Biochemist: This site on an Acinetobacter DNA-binding protein mixes aromatic and aliphatic side chains with charged ones. How does a small helical binder cover the greasy parts without stranding a charge away from water?

The target sequence is: MNKRPTKIDRMTPEEKLVHTKQFWIAPNDAVFPPETIAVVFNVSLSWLQLKRCTGDGIPFTKGARKISYQKSDVIDYFDRQKLNSTSMQAAN

The starting minibinder, 93 residues long, is: SLAEELRGAYFERRYEELMEEIIAEMEEGIRKLSKAEAEGKPAREVYEEYYERVKKKIEESREEFEEVVGQLFRMMADVLMMLMDELKEKYVN

Backbone model:
């Protein structure tokens, strides 16, 4: 029951738009931290963490204690996901 | 497959152009919202103008992209409209 706001909760809409622009204009092999993925695809940081732990998430790399996702891997993951009108459960 | 490669390149360019156009509209909207706030003026009319511009551009593009990358397009559209909602909360009473 921790009510502490996440990093995403503290972002302004202007900051979120910067992340969104940077993601979409980047080359396909550019890498991004989890907060960019969370903003651009409306998923939670917790969901990303869970998927990294379970191994069925977006391919990632970890170096210097930083998680990175490649744009093409992110797009491929969400393009392949079978979604219906129900939003992703972990997006909160 | 030269035809497949040309189709892929065309789609990638069209999608990138679409994203750039929508983001440019949002950036211009933000500049005007920030100006209205700095001048102590109500921001509702500015917000509503750019909300309609963004929404219109998304809807005009839906038919082109729905069949090719419908899932990705819908996710992108939803996020952009959520950001517009957040701009409303920030700048409009």
């Amino acid at each position: 029951m921790n009510k502490r706001p996440t990093k995403i909760d503290r972002m302004t809409p202007e900051e979120k738009l910067v992340h969104t622009k940077q993601f979409w204009i980047a080359p396909n092999d550019a890498v991004f931290p989890p907060e960019t993925i969370a903003v651009v695809f409306n998923v939670s940081l917790s969901w990303l963490q869970l998927k990294r732990c379970t191994g069925d998430g977006i391919p990632f790399t970890k170096g210097a204690r930083k998680i990175s996702y490649q744009k093409s891997d992110v797009i491929d993951y969400f393009d392949r996901q079978k979604l219906n009108s129900t939003s992703m459960q972990a997006a909160n | 497959s030269l035809a497949e490669e040309l189709r892929g390149a065309y789609f990638e360019r069209r999608y990138e152009e679409l994203m750039e156009e929508i983001i440019a509209e949002m950036e211009e909207g933000i500049r005007k919202l920030s100006k209205a706030e700095a001048e102590g003026k109500p921001a509702r009319e500015v917000y509503e103008e750019y909300y309609e511009r963004v929404k219109k551009k998304i809807e005009e593009s839906r038919e082109e992209f729905e069949e090719v990358v419908g899932q990705l397009f819908r996710m992108m559209a939803d996020v952009l409209m959520m950001l517009m909602d957040e701009l409303k909360e920030k700048y409009v009473n």

Structural biologist: We can compare variants, each against the best design so far, which we call the reference. Every structure here is modelled, and every effect on binding comes from a computed assessment of the interface rather than a measurement.

Biochemist: The first trial puts M26R and E86A into the binder. What happens?

Structural biologist: It scores far below the reference. Binder M26, on helix 1, normally rests against target L17, while binder E86, on helix 3, touches target P13 and forms a salt bridge with target K16. The variant has no reliable placement. Putting a charge beside a leucine and removing an ion pair could each be costly.

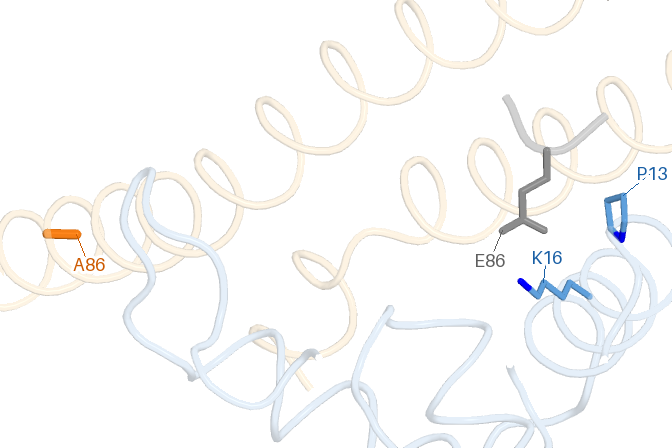
E86A near target P13 and K16, with the variant laid onto the earlier pose; in close-ups the old side chain is gray, the new one orange and target residues blue. Only one of the repeated predictions is pictured each time, with dashes for its possible hydrogen bonds; the discussion ignores those that don't recur across predictions.

Biochemist: What about V79I alone?

Structural biologist: That is predicted to weaken binding. Binder V79 sits against target V40. Isoleucine keeps that contact and reaches target N42, while binder M76 meets target W24. These added contacts don't explain the decline.

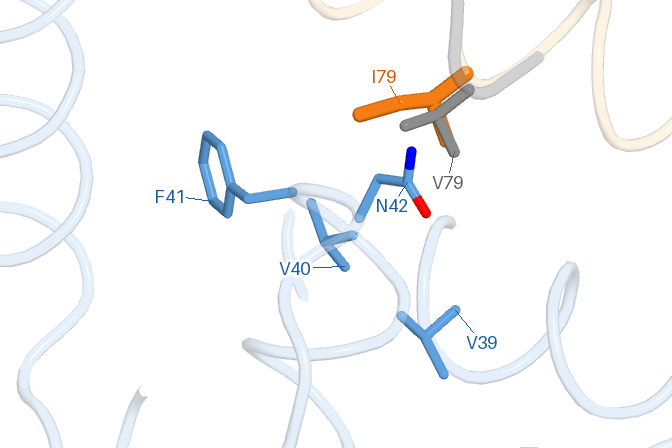
V79I beside target V39, V40, F41 and N42.

Biochemist: And E27Y with E86W?

Structural biologist: Predicted binding is greatly diminished. Binder residue 27 leaves target K21 for L17, and the tryptophan stays against target P13 and K16, but neither aromatic can keep its glutamate's salt bridge. The binder shifts, and its K90 and Y91 lose their polar links to target E14. Lost charge pairing is a plausible cause.

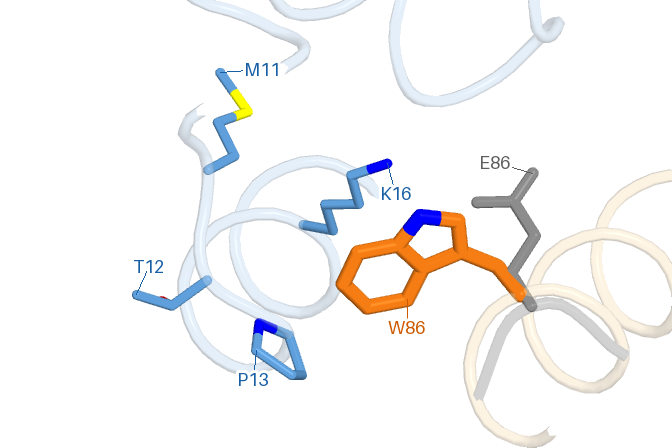
E86W near target M11, T12, P13 and K16, with the old binder laid onto the new pose.

Biochemist: How do I23T and M82V fare together?

Structural biologist: They score far below the reference. Threonine still touches target L17 and K21 but offers less hydrocarbon than isoleucine. The short valine loses methionine's contact with target N42, and binder E27 no longer lies against target K21, although binder M76 gains target W24. Thinner packing may be responsible, through either substitution.

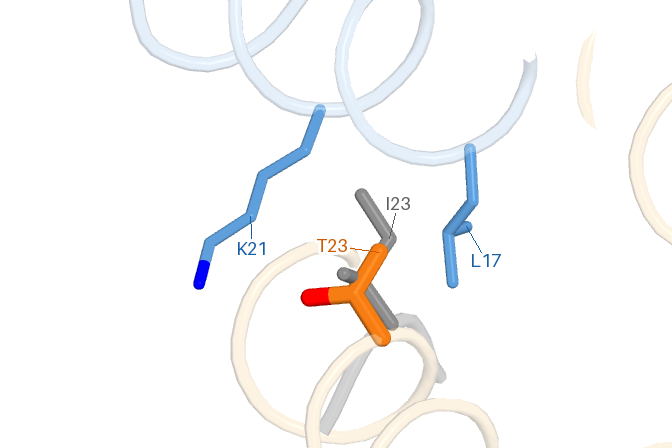
I23T beside target L17 and K21.

Biochemist: The next trial combines I23E, Q71F and M82T.

Structural biologist: The combination is predicted to weaken binding sharply. In the reference, binder I23 meets target L17 and K21, binder Q71 meets target L83, and binder M82 meets target N42. The new contacts are too uncertain to describe. A carboxylate may be hard to accommodate where isoleucine packs, but this trial doesn't isolate it.

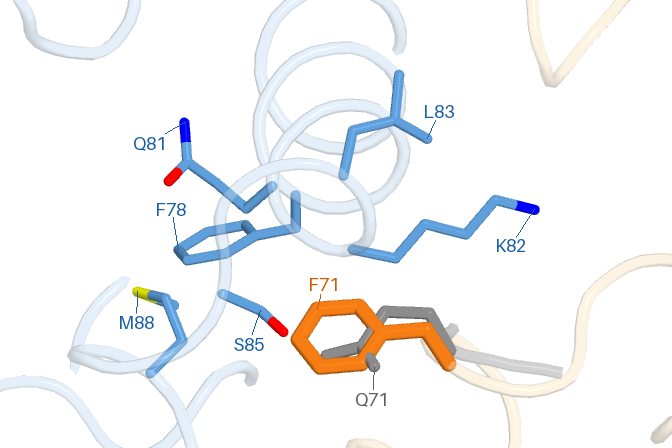
Q71F with target F78, Q81, K82, L83, S85 and M88.

Biochemist: What does L72F do?

Structural biologist: It scores about level with the reference and isn't kept. The binder's leucine touches target F41, and phenylalanine adds target W24. Binder M76 also gains those aromatics and binder V68 reaches target L83, but binder V79 loses target V40. The larger ring seems to redistribute packing without improving it.

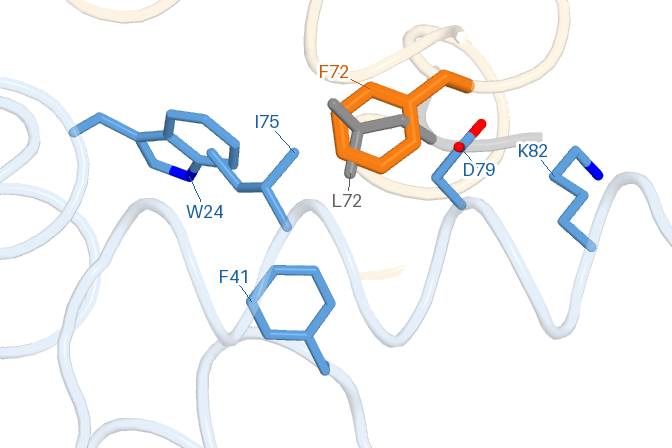
L72F among target W24, F41, I75, D79 and K82.

Biochemist: Suppose M82H, E86F and Y91N come together.

Structural biologist: That variant falls far below the reference. The substitutions alter the side chain against target N42, remove the acid paired with target K16, and replace the tyrosine that hydrogen-bonds to target E14. No dependable pose emerges to show which loss matters most.

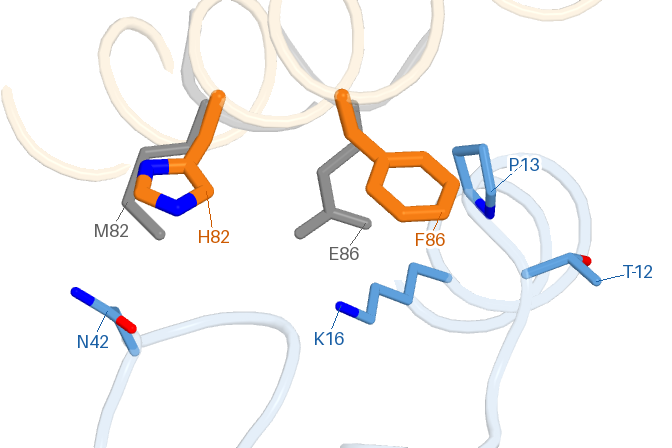
E86F and M82H near target T12, P13, K16 and N42, with the variant laid onto the earlier pose.

Biochemist: What about E16N, E27K and L83Y in the binder?

Structural biologist: They are predicted to diminish binding greatly. Binder N16 only grazes target I25, where the glutamate has no steady partner. Binder Y83 keeps leucine's contacts with target K16 and L17 and hydrogen-bonds to the backbone of target P13. Binder residue 27, now positive, leaves target K21 for L17, perhaps through repulsion. In the shifted pose binder E20 pairs with that lysine instead, while binder Y15 and E86 lose packing.

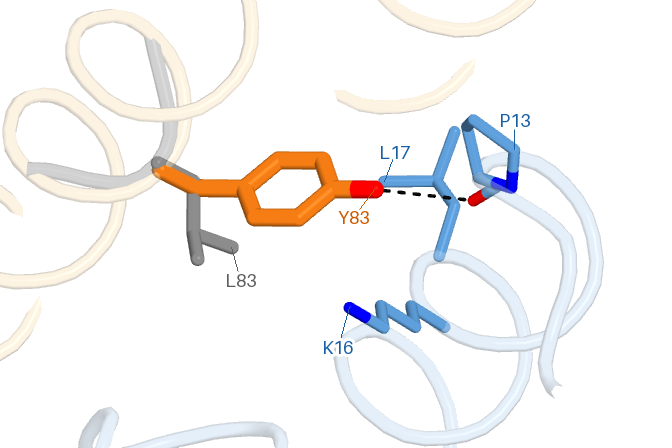
L83Y beside target P13, K16 and L17, with the old binder laid onto the new pose.

Biochemist: And a trial with Y15H, V79S and L87E?

Structural biologist: It scores far below the reference. The original side chains cover target W24, V40 and P13, respectively, and every replacement is more polar. The binder can't be placed with confidence, so lost hydrophobic contact is only an inference.

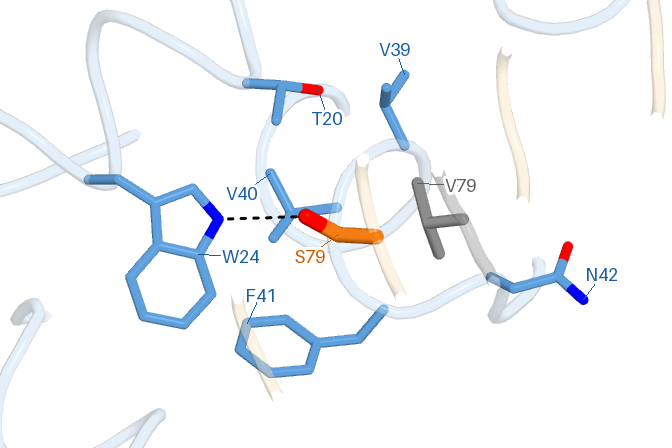
V79S with target T20, W24, V39, V40, F41 and N42.

Biochemist: What does L87Q do by itself?

Structural biologist: It is predicted to weaken binding severely. Binder L87 lies against the ring of target P13, and with glutamine there is no convincing pose. Proline's ring offers an amide no hydrogen bond, which suggests that this spot needs a nonpolar partner. The starting design remains the reference.

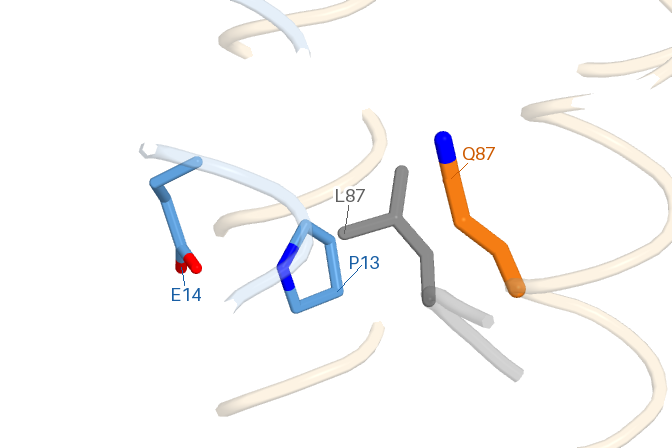
L87Q beside target P13 and E14.

Biochemist: How about E12L?

Structural biologist: It scores above the reference and takes its place. The binder's glutamate only brushes target N28, whereas leucine settles against target I75. Covering that isoleucine with hydrocarbon probably buries greasy surface without the cost of stripping water from a charge.

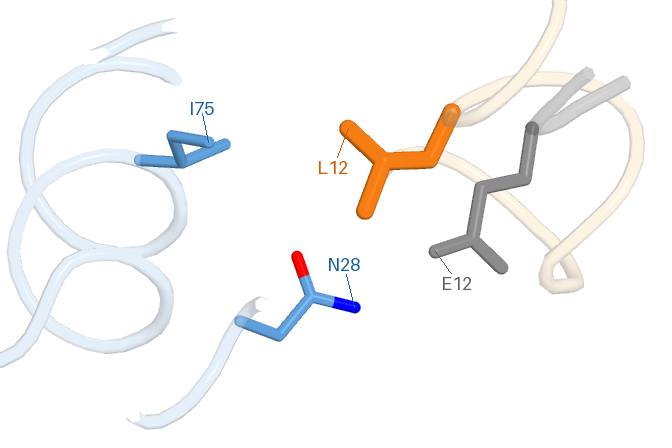
E12L with target N28 and I75.

Biochemist: On that background, what do E16Y and L87N do?

Structural biologist: Predicted binding weakens greatly, so neither is kept. In the current reference, binder E16 touches target W24 and pairs with target K71. Tyrosine removes that charge, and asparagine again puts an amide in place of the leucine facing target P13. This fits L87Q, though the pose is uncertain and either substitution could contribute.

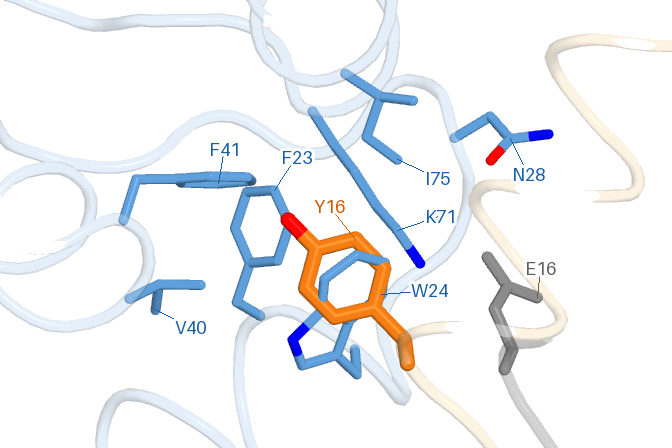
E16Y near target F23, W24, N28, V40, F41, K71 and I75, with the variant laid onto the earlier pose.

Biochemist: Next come G8R and L83I in the binder.

Structural biologist: Together they are predicted to boost binding, and both enter the reference. Glycine has no steady target contact, while arginine reaches target D79 in a salt bridge. Isoleucine retains leucine's contacts with target K16 and L17 and adds P13. Binder Q71 also gains a hydrogen bond to the backbone of target F78. The benefit could come from charge pairing, packing or both.

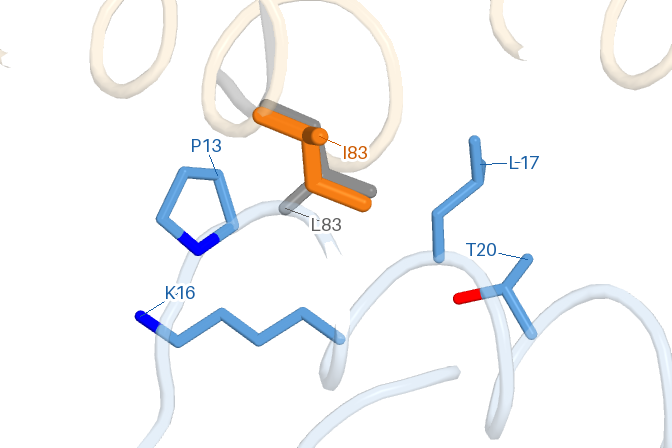
L83I beside target P13, K16, L17 and T20.

Biochemist: What happens with Y15L, M19A and G70P?

Structural biologist: This variant scores above the reference and replaces it. Binder L15 and A19 still touch target W24 despite being smaller, and proline gives up glycine's faint contact with target K82. Binder L72 gains target I75 and F78, while binder E16 loses target W24 and binder M76 loses target V40. Less bulk around the tryptophan may let the helices settle differently, but no single substitution can take the credit.

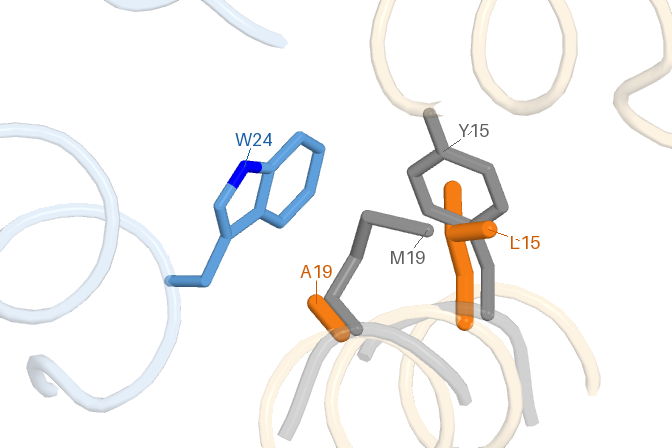
M19A and Y15L around target W24.

Biochemist: And K90M?

Structural biologist: Predicted binding is essentially unchanged, so lysine stays. Binder K90 lies along target P13 and E14 and forms a salt bridge with the latter. Methionine keeps the packing and adds target T12, which may offset the lost ion pair.

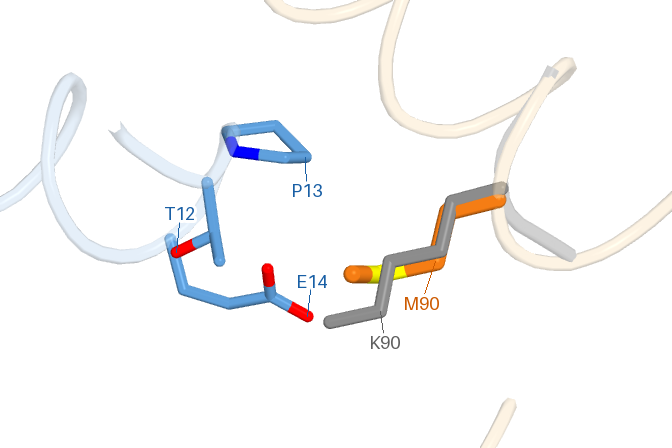
K90M beside target T12, P13 and E14.

Biochemist: How does L12M with E27Q compare?

Structural biologist: It scores about the same as the reference, which stands. Methionine covers target I75 as leucine does. Glutamine replaces the salt bridge and packing at target K21 with a hydrogen bond, so a neutral polar partner may be enough for that lysine.

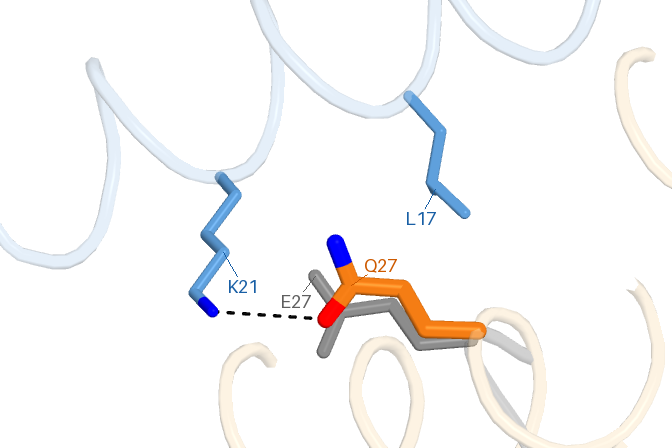
E27Q near target L17 and K21.

Biochemist: What about V79N with M82R?

Structural biologist: The pair leaves predicted binding about where it is and isn't carried forward. Binder V79 by now touches target V40, F41 and N42. Asparagine keeps only V40 of these but hydrogen-bonds to target T20, possibly in compensation. Arginine rests against target N42 like methionine, perhaps because both are long and flexible.

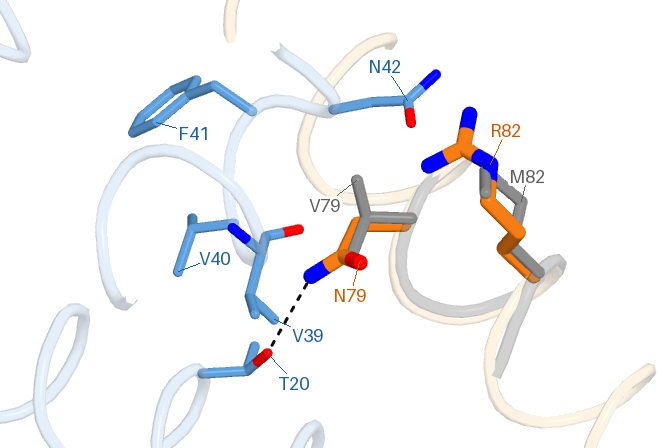
V79N and M82R with target T20, V39, V40, F41 and N42.

Biochemist: Which design ranks highest overall?

Structural biologist: The one carrying G8R, E12L, Y15L, M19A, G70P and L83I. It scores far above the start, and its interface is predicted with confidence.

Its sequence is: SLAEELRRAYFLRRLEELAEEIIAEMEEGIRKLSKAEAEGKPAREVYEEYYERVKKKIEESREEFEEVVPQLFRMMADVLMMIMDELKEKYVN

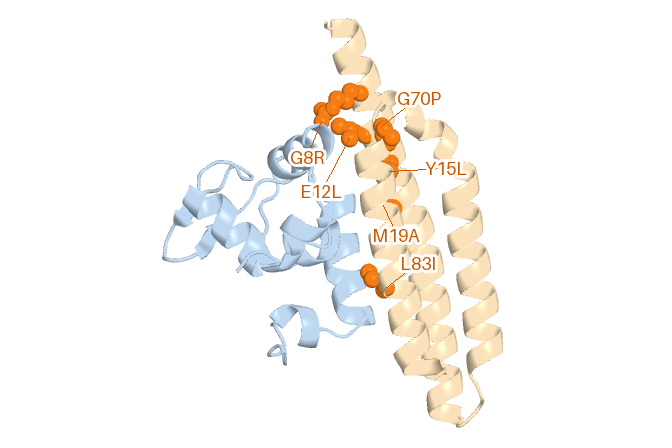
The whole final complex, with the target pale blue, the binder pale orange and side chains that differ from the start as orange spheres.

Biochemist: So what does this target want from a binder?

Structural biologist: The predictions favor a hydrophobic face on helices 1 and 3, bordered by polar partners for the target's charges. The clearest evidence is for leucine at binder position 87 against target P13, and leucine or probably methionine at binder position 12 against target I75. Between them, binder I23, M26 and I83 cover target L17, binder L15 and A19 meet target W24, and binder L72 and M75 cover target F78, though their individual contributions are less certain.

Around that face, the favored design pairs binder R8 with target D76 and D79, despite the like charge of target R80 nearby. It also pairs binder E16 with target K71, binder E86 with target K16, and binder K90 and Y91 with target E14, although methionine serves as well at position 90. Binder position 27 appears to suit glutamate or glutamine opposite target K21, and position 82 a long side chain against target N42.

The predictions argue against a polar residue at binder position 87 and isoleucine at 79. More tentatively, since the evidence comes from combined substitutions, they disfavor polar residues at 23 and 26, lysine or tyrosine at 27, and losing the acid at 86. Extra contacts alone don't guarantee stronger predicted binding.